# Antibody variants against ferrous iron transport protein A

Target, ferrous iron transport protein A from Bacillota: MPLPIAPAGEELTVKKVLLDDKNKRHFENLGITIGSKITVVSQVGGNVILKVREGRLALDRTQAMKILV

Starting antibody Fv, with heavy (HC) and light (LC) chains each numbered sequentially: VH: QVQLQQSGPRLVRPSQTLSLTCAISGDSVTSSFKLWNWIRQSPSRGLEWLGYTYYRSRWLNDYAVSVKSRITVNPDTSRNQFTLQLNSVTPEDTALYYCARNNENFVLAYWGQGTLVTVSS VL: QSALTQPASVSGSPGQSITISCTGTSSDVKDMDFASWYQQHPDKAPKVLLYYVDERASGVSSRFSGSKSGNTASLTISGLQAEDQADYHCSSLDTNVRWVFGGGTKLTVL

A model of the two together, with the target as the first chain:
Amino acid sequence: MPLPIAPAGEELTVKKVLLDDKNKRHFENLGITIGSKITVVSQVGGNVILKVREGRLALDRTQAMKILV
Amino acid sequence: QVQLQQSGPRLVRPSQTLSLTCAISGDSVTSSFKLWNWIRQSPSRGLEWLGYTYYRSRWLNDYAVSVKSRITVNPDTSRNQFTLQLNSVTPEDTALYYCARNNENFVLAYWGQGTLVTVSS
Amino acid sequence: QSALTQPASVSGSPGQSITISCTGTSSDVKDMDFASWYQQHPDKAPKVLLYYVDERASGVSSRFSGSKSGNTASLTISGLQAEDQADYHCSSLDTNVRWVFGGGTKLTVL
């Protein structure tokens, strides 16, 4: 399930990241890899706000769609 | 093995509501990460995605902009099925209607047999 | 008008290769990383061939391959056979996680 349609407030496990090597490395540096635990906090202005570890990230919908949970 | 079996009327008059049913076997309409879709096909438009419903803590929907004002997709958990309602139909709604479900790769891998619906006087 | 543009028809002879293009035409579908291809024979529901641009669905021949360049995805059928005569539909996801389809391409095997 692409991340933008996953429910907010639930802890989700990343199952797949659909990106080329450059973008995949970018998500890894942000702490998003297969098996990572993430939580959708909210969706605001076309962005998905998520909690990763102890921090928050904002992804645009195009980036967020490539994270499957 | 998942199977989708469609039913519903084949002739609908203009301005009436088109209603179709998709019965599910080998799966549950409440299954996590499964989206229950309606798609239609006509010679002039090809395949056209209409909308889906899915369950994640609650029932959620999304619909194609072109039909959003007229469409409802509803689950029926007691009968393990989901329905399409399309209000105020015109002859432009004449099409072959399919129900479909995604697989784990988020592609539409499971399709019903199709129901040809004609909208005419 | 479809947000994904395909040629209306293509043709080829047995044993040849053909390519069908699919181009995202709006800002919501220019990212073709979700490009998928469906084969449809007369009176049958569509059957998935490829997804994620170039990954083959289970049981699909390696004669079917995919690629993308910019906002255009391509399906290539090599070693063309009579049973490949069908309609081919490209699909993607828009930025709202909605399925989008091209207008379809009729392949004729001559």

All structures and outcomes here are computed predictions, untested by experiment.

## HC leucine 35 to aspartate, LC phenylalanine 34 to aspartate, LC aspartate 94 to tryptophan

How does this variant compare with the starting design, the first incumbent?

Result: Computed binding drops sharply. HC Leu35 originally contacts target Ile5, and LC Phe34 meets target Leu18, Met65 and Lys66. Charge probably suits these largely nonpolar patches poorly, but the variant cannot be placed reliably, so its contacts are unknown.

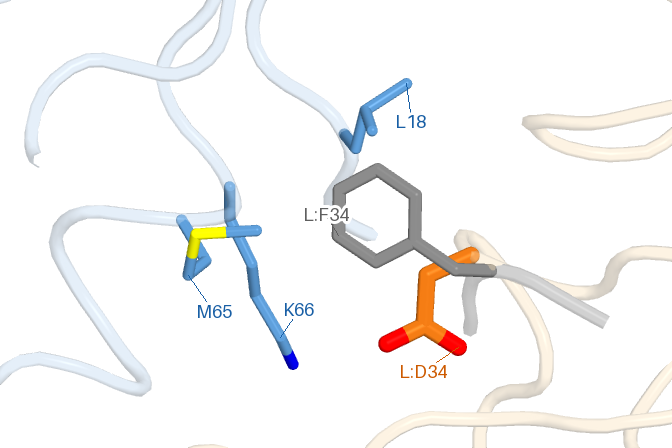
LC phenylalanine 34 (old side chain, gray) to aspartate (new, orange), with target Leu18, Met65 and Lys66 (blue). In every panel, a dashed line is a polar contact in that particular model; the text follows the consensus of the predictions, so the two can differ.

## HC phenylalanine 33 to methionine, LC aspartate 33 to glutamate

What do two more flexible side chains do?

Result: They are predicted to be harmless, and the incumbent stays. HC Met33 keeps target Met1 and trades Val69 for Pro7. LC Glu33 gives up a salt bridge to target Lys66 and touches Leu18. Gains and losses may roughly cancel.

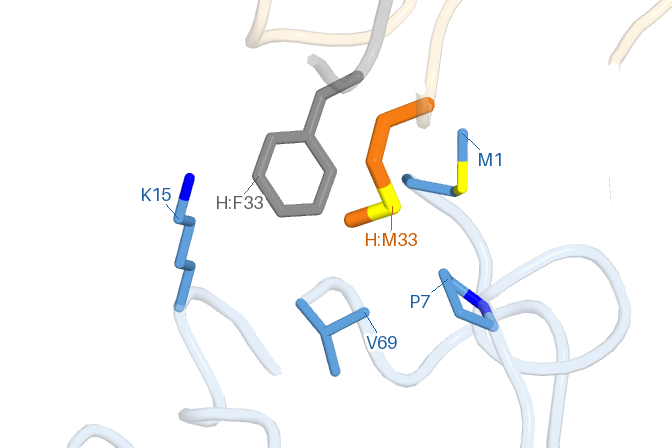
HC phenylalanine 33 to methionine, with target Met1, Pro7 and Val69.

## HC arginine 56 to leucine, LC aspartate 94 to arginine, LC threonine 95 to tyrosine

Does this combination help or hurt?

Result: It is expected to hurt. HC Leu56 gains target Ala6 but loses the Glu10 salt bridge. LC Tyr95 replaces a backbone hydrogen bond to target Arg61 with wider packing and a bond to Gln43, while LC position 94 stays peripheral. These contacts do not readily explain the decline.

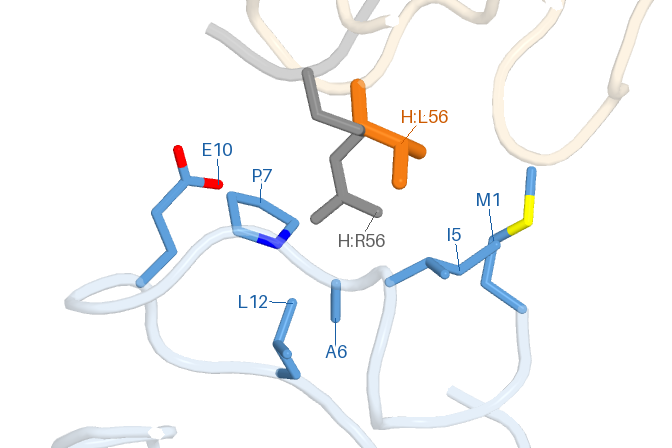
HC arginine 56 to leucine, with target Ala6, Pro7 and Glu10.

## HC phenylalanine 33 to tryptophan, HC leucine 35 to aspartate, HC phenylalanine 106 to asparagine

How does a larger ring fare alongside two polar substitutions?

Result: The variant underperforms in silico. HC Trp33 adds target Leu12, but HC Asp35 only grazes target Ile5, and HC Asn106 loses target Met1 and Ile5. Reduced nonpolar cover of the target's N-terminus is a plausible cause.

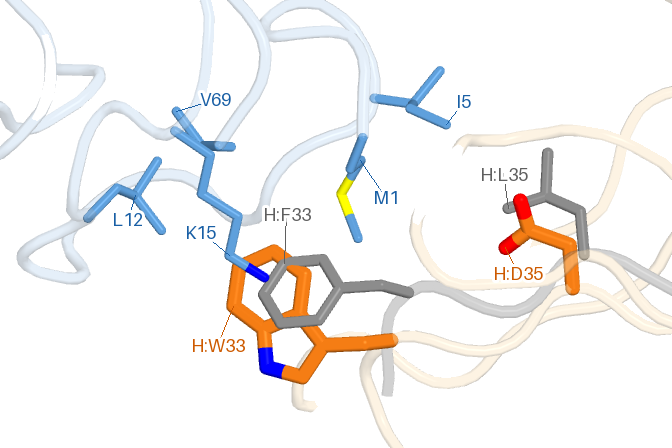
HC phenylalanine 33 to tryptophan and leucine 35 to aspartate, with target Met1, Ile5 and Leu12.

## LC aspartate 33 to glutamate, LC phenylalanine 34 to leucine

What happens when shapes change but charges do not?

Result: The predicted effect is negative. LC Glu33 retains the salt bridge to target Lys66, whereas LC Leu34 no longer reaches target Leu18. This suggests that the ring's breadth matters.

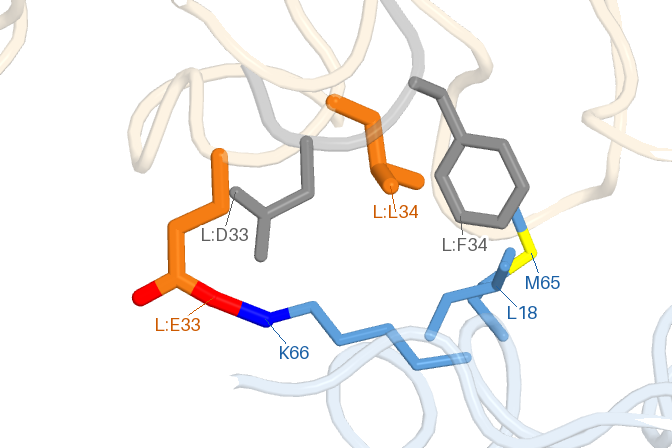
LC phenylalanine 34 to leucine and aspartate 33 to glutamate, with target Leu18, Met65 and Lys66.

## HC arginine 56 to isoleucine, HC asparagine 105 to tyrosine, LC tyrosine 52 to methionine

Which way do substitutions in three loops move the prediction?

Result: Computed binding goes up, making this the incumbent. HC Ile56 adds nonpolar contact with target Leu12 and Val69, while HC Arg58 takes over the salt bridge to target Glu10. HC Tyr105 settles against target Leu18 as LC Met52 lets go of target Lys16 and Leu18. No single substitution can be credited.

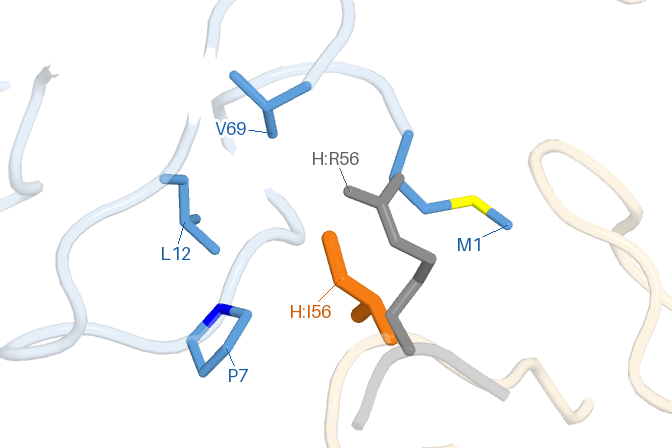
HC arginine 56 to isoleucine, the old binder overlaid on the new pose, with target Met1, Pro7, Leu12 and Val69.

## LC aspartate 31 to asparagine, LC aspartate 94 to tryptophan, LC valine 97 to isoleucine

What follows from removing two acids and adding bulk?

Result: The set is predicted to be harmful. LC Ile97 gains target Met65, which LC Trp94 only brushes. LC Asn31, being neutral, loses the salt bridge to target Lys66, perhaps outweighing the added packing.

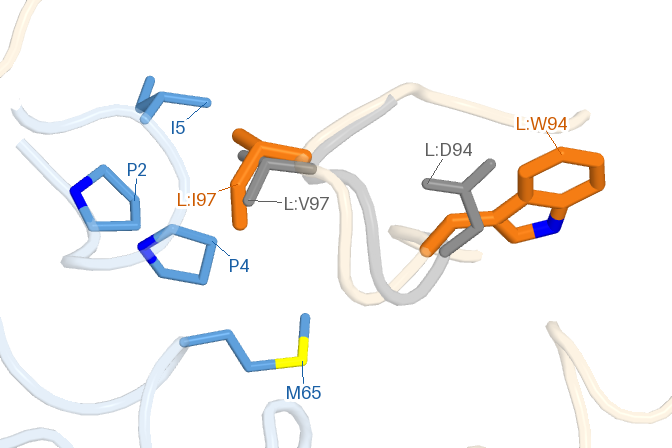
LC valine 97 to isoleucine and aspartate 94 to tryptophan, with target Pro2, Pro4, Ile5 and Met65.

## HC isoleucine 56 to glutamine, LC aspartate 33 to proline

How do an amide and a rigid ring compare with the incumbent's residues?

Result: Together they underperform in silico. HC Gln56 loses target Leu12 and Val69. LC Pro33 still touches target Lys66, but the salt bridges from LC positions 31 and 33 both disappear, a likely cost.

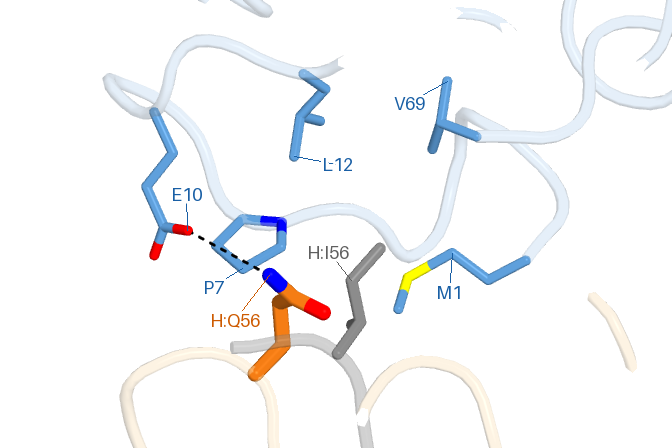
HC isoleucine 56 to glutamine, with target Met1, Pro7, Leu12 and Val69.

## HC isoleucine 56 to glutamine, HC tyrosine 105 to aspartate, LC aspartate 33 to glutamate

How does the same glutamine fare with acidic companions?

Result: Computed binding goes down. HC Gln56 hydrogen-bonds to the target's Ile5 backbone, and HC Asp105 trades target Leu18 for a salt bridge with Lys16. LC Glu33 leaves target Lys66 for Leu18. The pose also shifts, obscuring the cause.

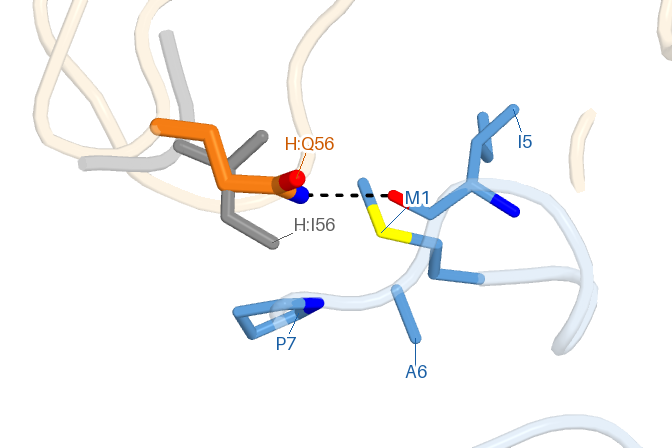
HC isoleucine 56 to glutamine, the old binder overlaid on the new pose, with target Ile5 and Pro7.

## HC leucine 35 to valine, LC valine 53 to alanine

What does trimming two nonpolar side chains do?

Result: It is expected to help, and both substitutions carry forward. HC Val35 draws back from target Met1 and Ile5, and HC Phe106 now contacts both, possibly because it has more room. LC position 53 makes no lasting target contact before or after.

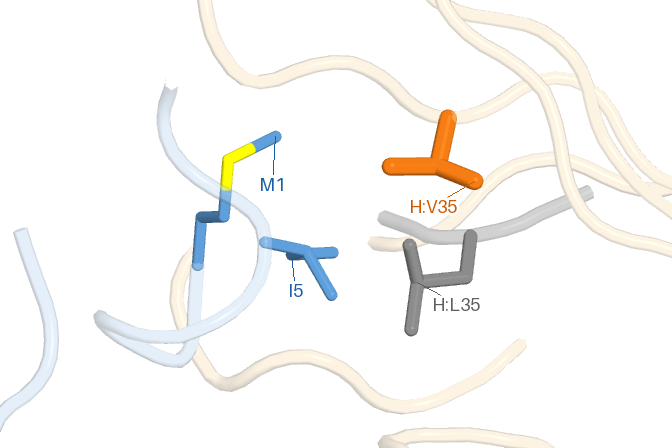
HC leucine 35 to valine, with target Met1 and Ile5.

## HC tyrosine 54 to proline, HC serine 57 to arginine, LC aspartate 33 to asparagine

How does this more positively charged variant perform?

Result: Its predicted effect on binding is negative. HC Arg57 turns a hydrogen bond with target Glu10 into a salt bridge. However, HC Pro54 gives up the tyrosine's packing against target Met1 and Ile5 and its bond to the Ile5 backbone, while LC Asn33 cannot pair charges with target Lys66.

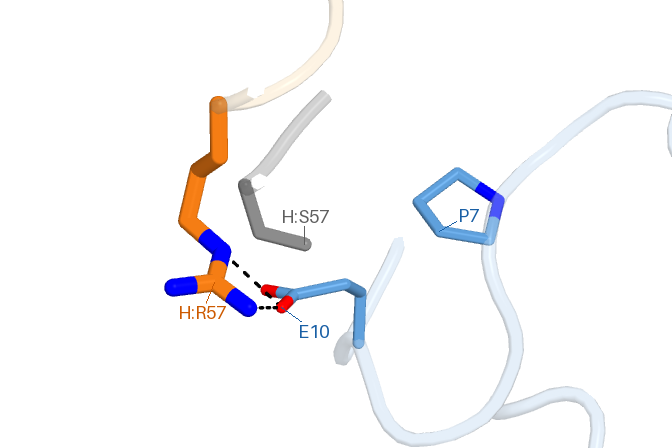
HC serine 57 to arginine, with target Pro7 and Glu10.

## HC serine 32 to arginine, HC isoleucine 56 to glutamine, LC methionine 52 to tyrosine

What if the glutamine comes with an arginine and a restored tyrosine?

Result: This variant outperforms the incumbent in silico and replaces it. HC Arg32 forms a salt bridge with target Glu10, and HC Gln56 takes over from HC Tyr54 in bonding to the target's Ile5 backbone. LC Tyr52 lies against target Lys16 and Leu18, as the methionine by now does, and LC Glu55 gains a salt bridge to that lysine. Individual contributions are unresolved.

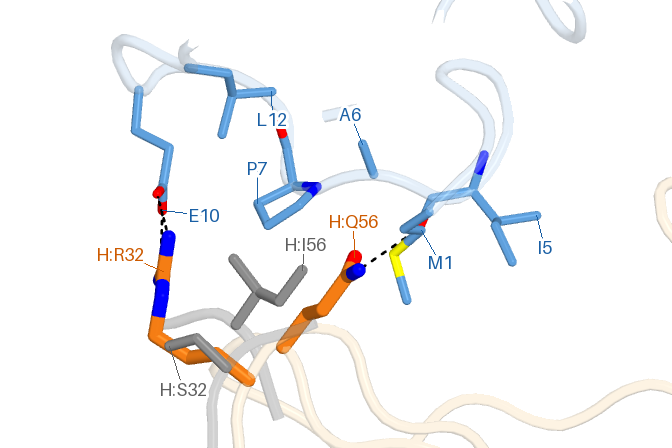
HC isoleucine 56 to glutamine and serine 32 to arginine, with target Ile5, Pro7 and Glu10.

## HC valine 29 to isoleucine, HC arginine 32 to serine, HC lysine 34 to isoleucine

What happens when this loop sheds two positive charges?

Result: Computed binding is about level, and the incumbent stays. HC Ser32 loses the salt bridge to target Glu10, while HC positions 29 and 34 still make little or no contact. That bridge therefore seems dispensable, unless the isoleucines compensate indirectly.

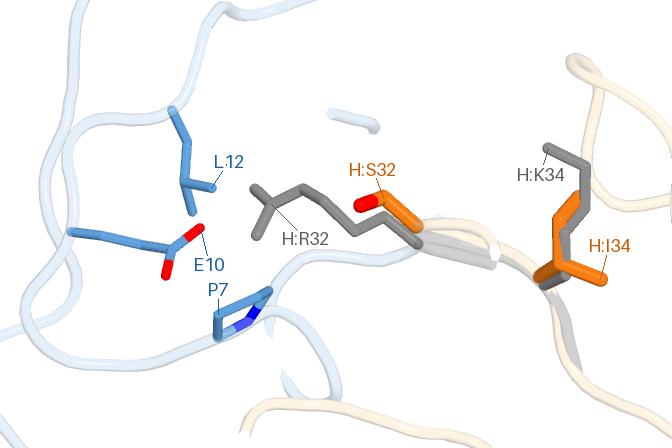
HC arginine 32 to serine and lysine 34 to isoleucine, with target Pro7, Glu10 and Leu12.

## HC phenylalanine 33 to alanine, LC aspartate 31 to threonine

How do two small, neutral residues fare?

Result: The pair is predicted to be harmful. HC Ala33 keeps target Met1 but falls short of Pro7 and Leu12. LC Thr31 touches target Lys66 without the former salt bridge. Either loss could be responsible.

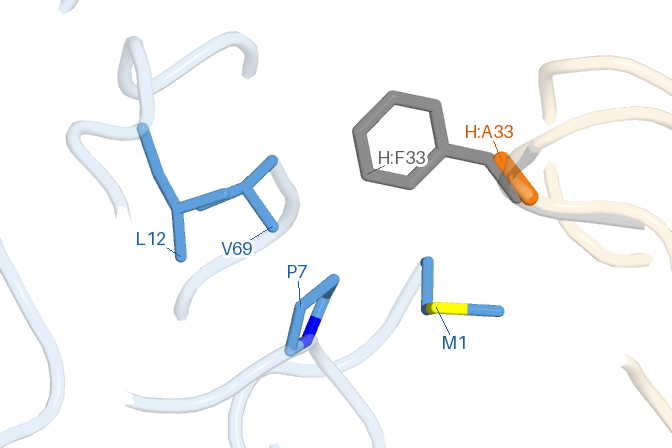
HC phenylalanine 33 to alanine, with target Met1, Pro7 and Leu12.

## HC phenylalanine 33 to tyrosine, LC lysine 30 to leucine, LC phenylalanine 34 to glutamine

What comes of redistributing polar groups?

Result: Computed binding falls. HC Tyr33 preserves the ring's contacts, and LC Leu30 moves from target Thr62 to Met65. LC Gln34 bonds to the target's Met65 backbone, but of the phenylalanine's packing against target Pro2, Leu18, Met65, Lys66 and Leu68, only Leu18 remains. That is the likeliest cost.

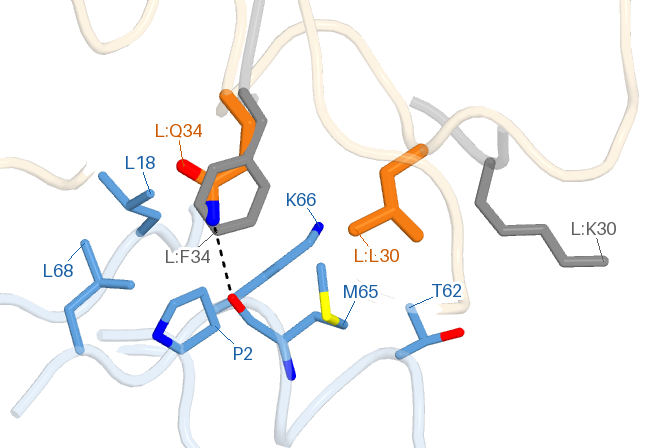
LC phenylalanine 34 to glutamine and lysine 30 to leucine, with target Leu18, Thr62, Met65 and Leu68.

## HC phenylalanine 33 to methionine, HC glutamine 56 to methionine, LC tyrosine 52 to glycine

Do two methionines and a glycine help or hurt?

Result: They are expected to hurt. HC Met33 exchanges target Pro7 and Leu12 for Val69, and HC Met56 returns the bond with the target's Ile5 backbone to HC Tyr54. LC Gly52 has no side chain to cover target Lys16 and Leu18, which may contribute.

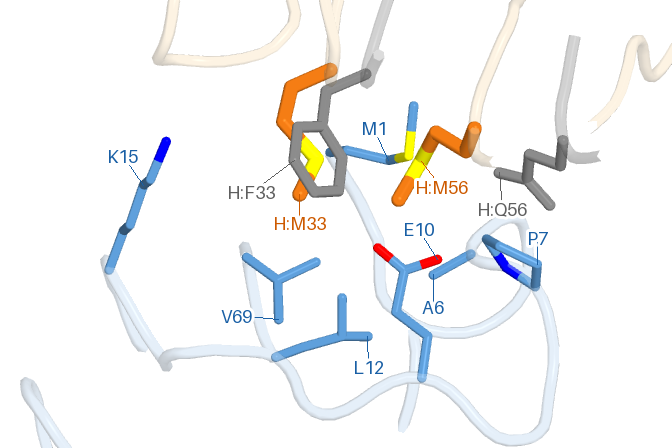
HC glutamine 56 and phenylalanine 33, each to methionine, with target Met1, Pro7, Leu12 and Val69.

## The best design overall

The last incumbent far outperforms the start in silico, with a confidently predicted interface. It carries HC serine 32 to arginine, leucine 35 to valine, arginine 56 to glutamine and asparagine 105 to tyrosine, plus LC valine 53 to alanine.

Final sequence: VH: QVQLQQSGPRLVRPSQTLSLTCAISGDSVTSRFKVWNWIRQSPSRGLEWLGYTYYQSRWLNDYAVSVKSRITVNPDTSRNQFTLQLNSVTPEDTALYYCARNNEYFVLAYWGQGTLVTVSS VL: QSALTQPASVSGSPGQSITISCTGTSSDVKDMDFASWYQQHPDKAPKVLLYYADERASGVSSRFSGSKSGNTASLTISGLQAEDQADYHCSSLDTNVRWVFGGGTKLTVL

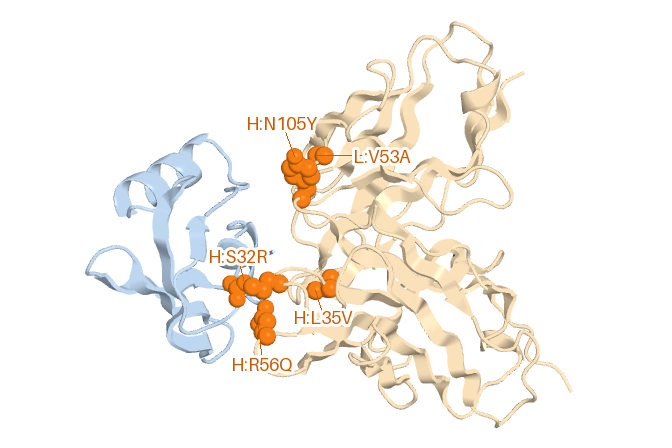
The final complex, with the target pale blue, the binder pale orange and side chains differing from the start as orange spheres.

## What this target wants from a binder

The predictions favor aromatic and aliphatic cover over the target's nonpolar loops. HC Phe33, HC Phe106 and LC Val97 together cover target Met1, Pro2, Pro4, Ile5 and Pro7. LC Phe34 spans target Leu18, Met65 and Leu68, supported by LC Tyr52 and LC Leu93.

They also favor acids facing the target's lysines: LC Asp31 and Asp33 at target Lys66, and LC Glu55 at target Lys16. The bridge from HC Arg32 to target Glu10 appears optional. HC Gln56 and LC Thr95 supply hydrogen bonds, although HC position 56 depends on context, with both isoleucine and glutamine appearing in improved variants.

Because substitutions come in groups, the warnings are inferences. The predictions disfavor replacing LC Phe34, neutralizing LC Asp31 or Asp33, putting aspartate at HC position 35, and exchanging HC Phe33, Tyr54 or Phe106, or LC Tyr52, for much smaller residues.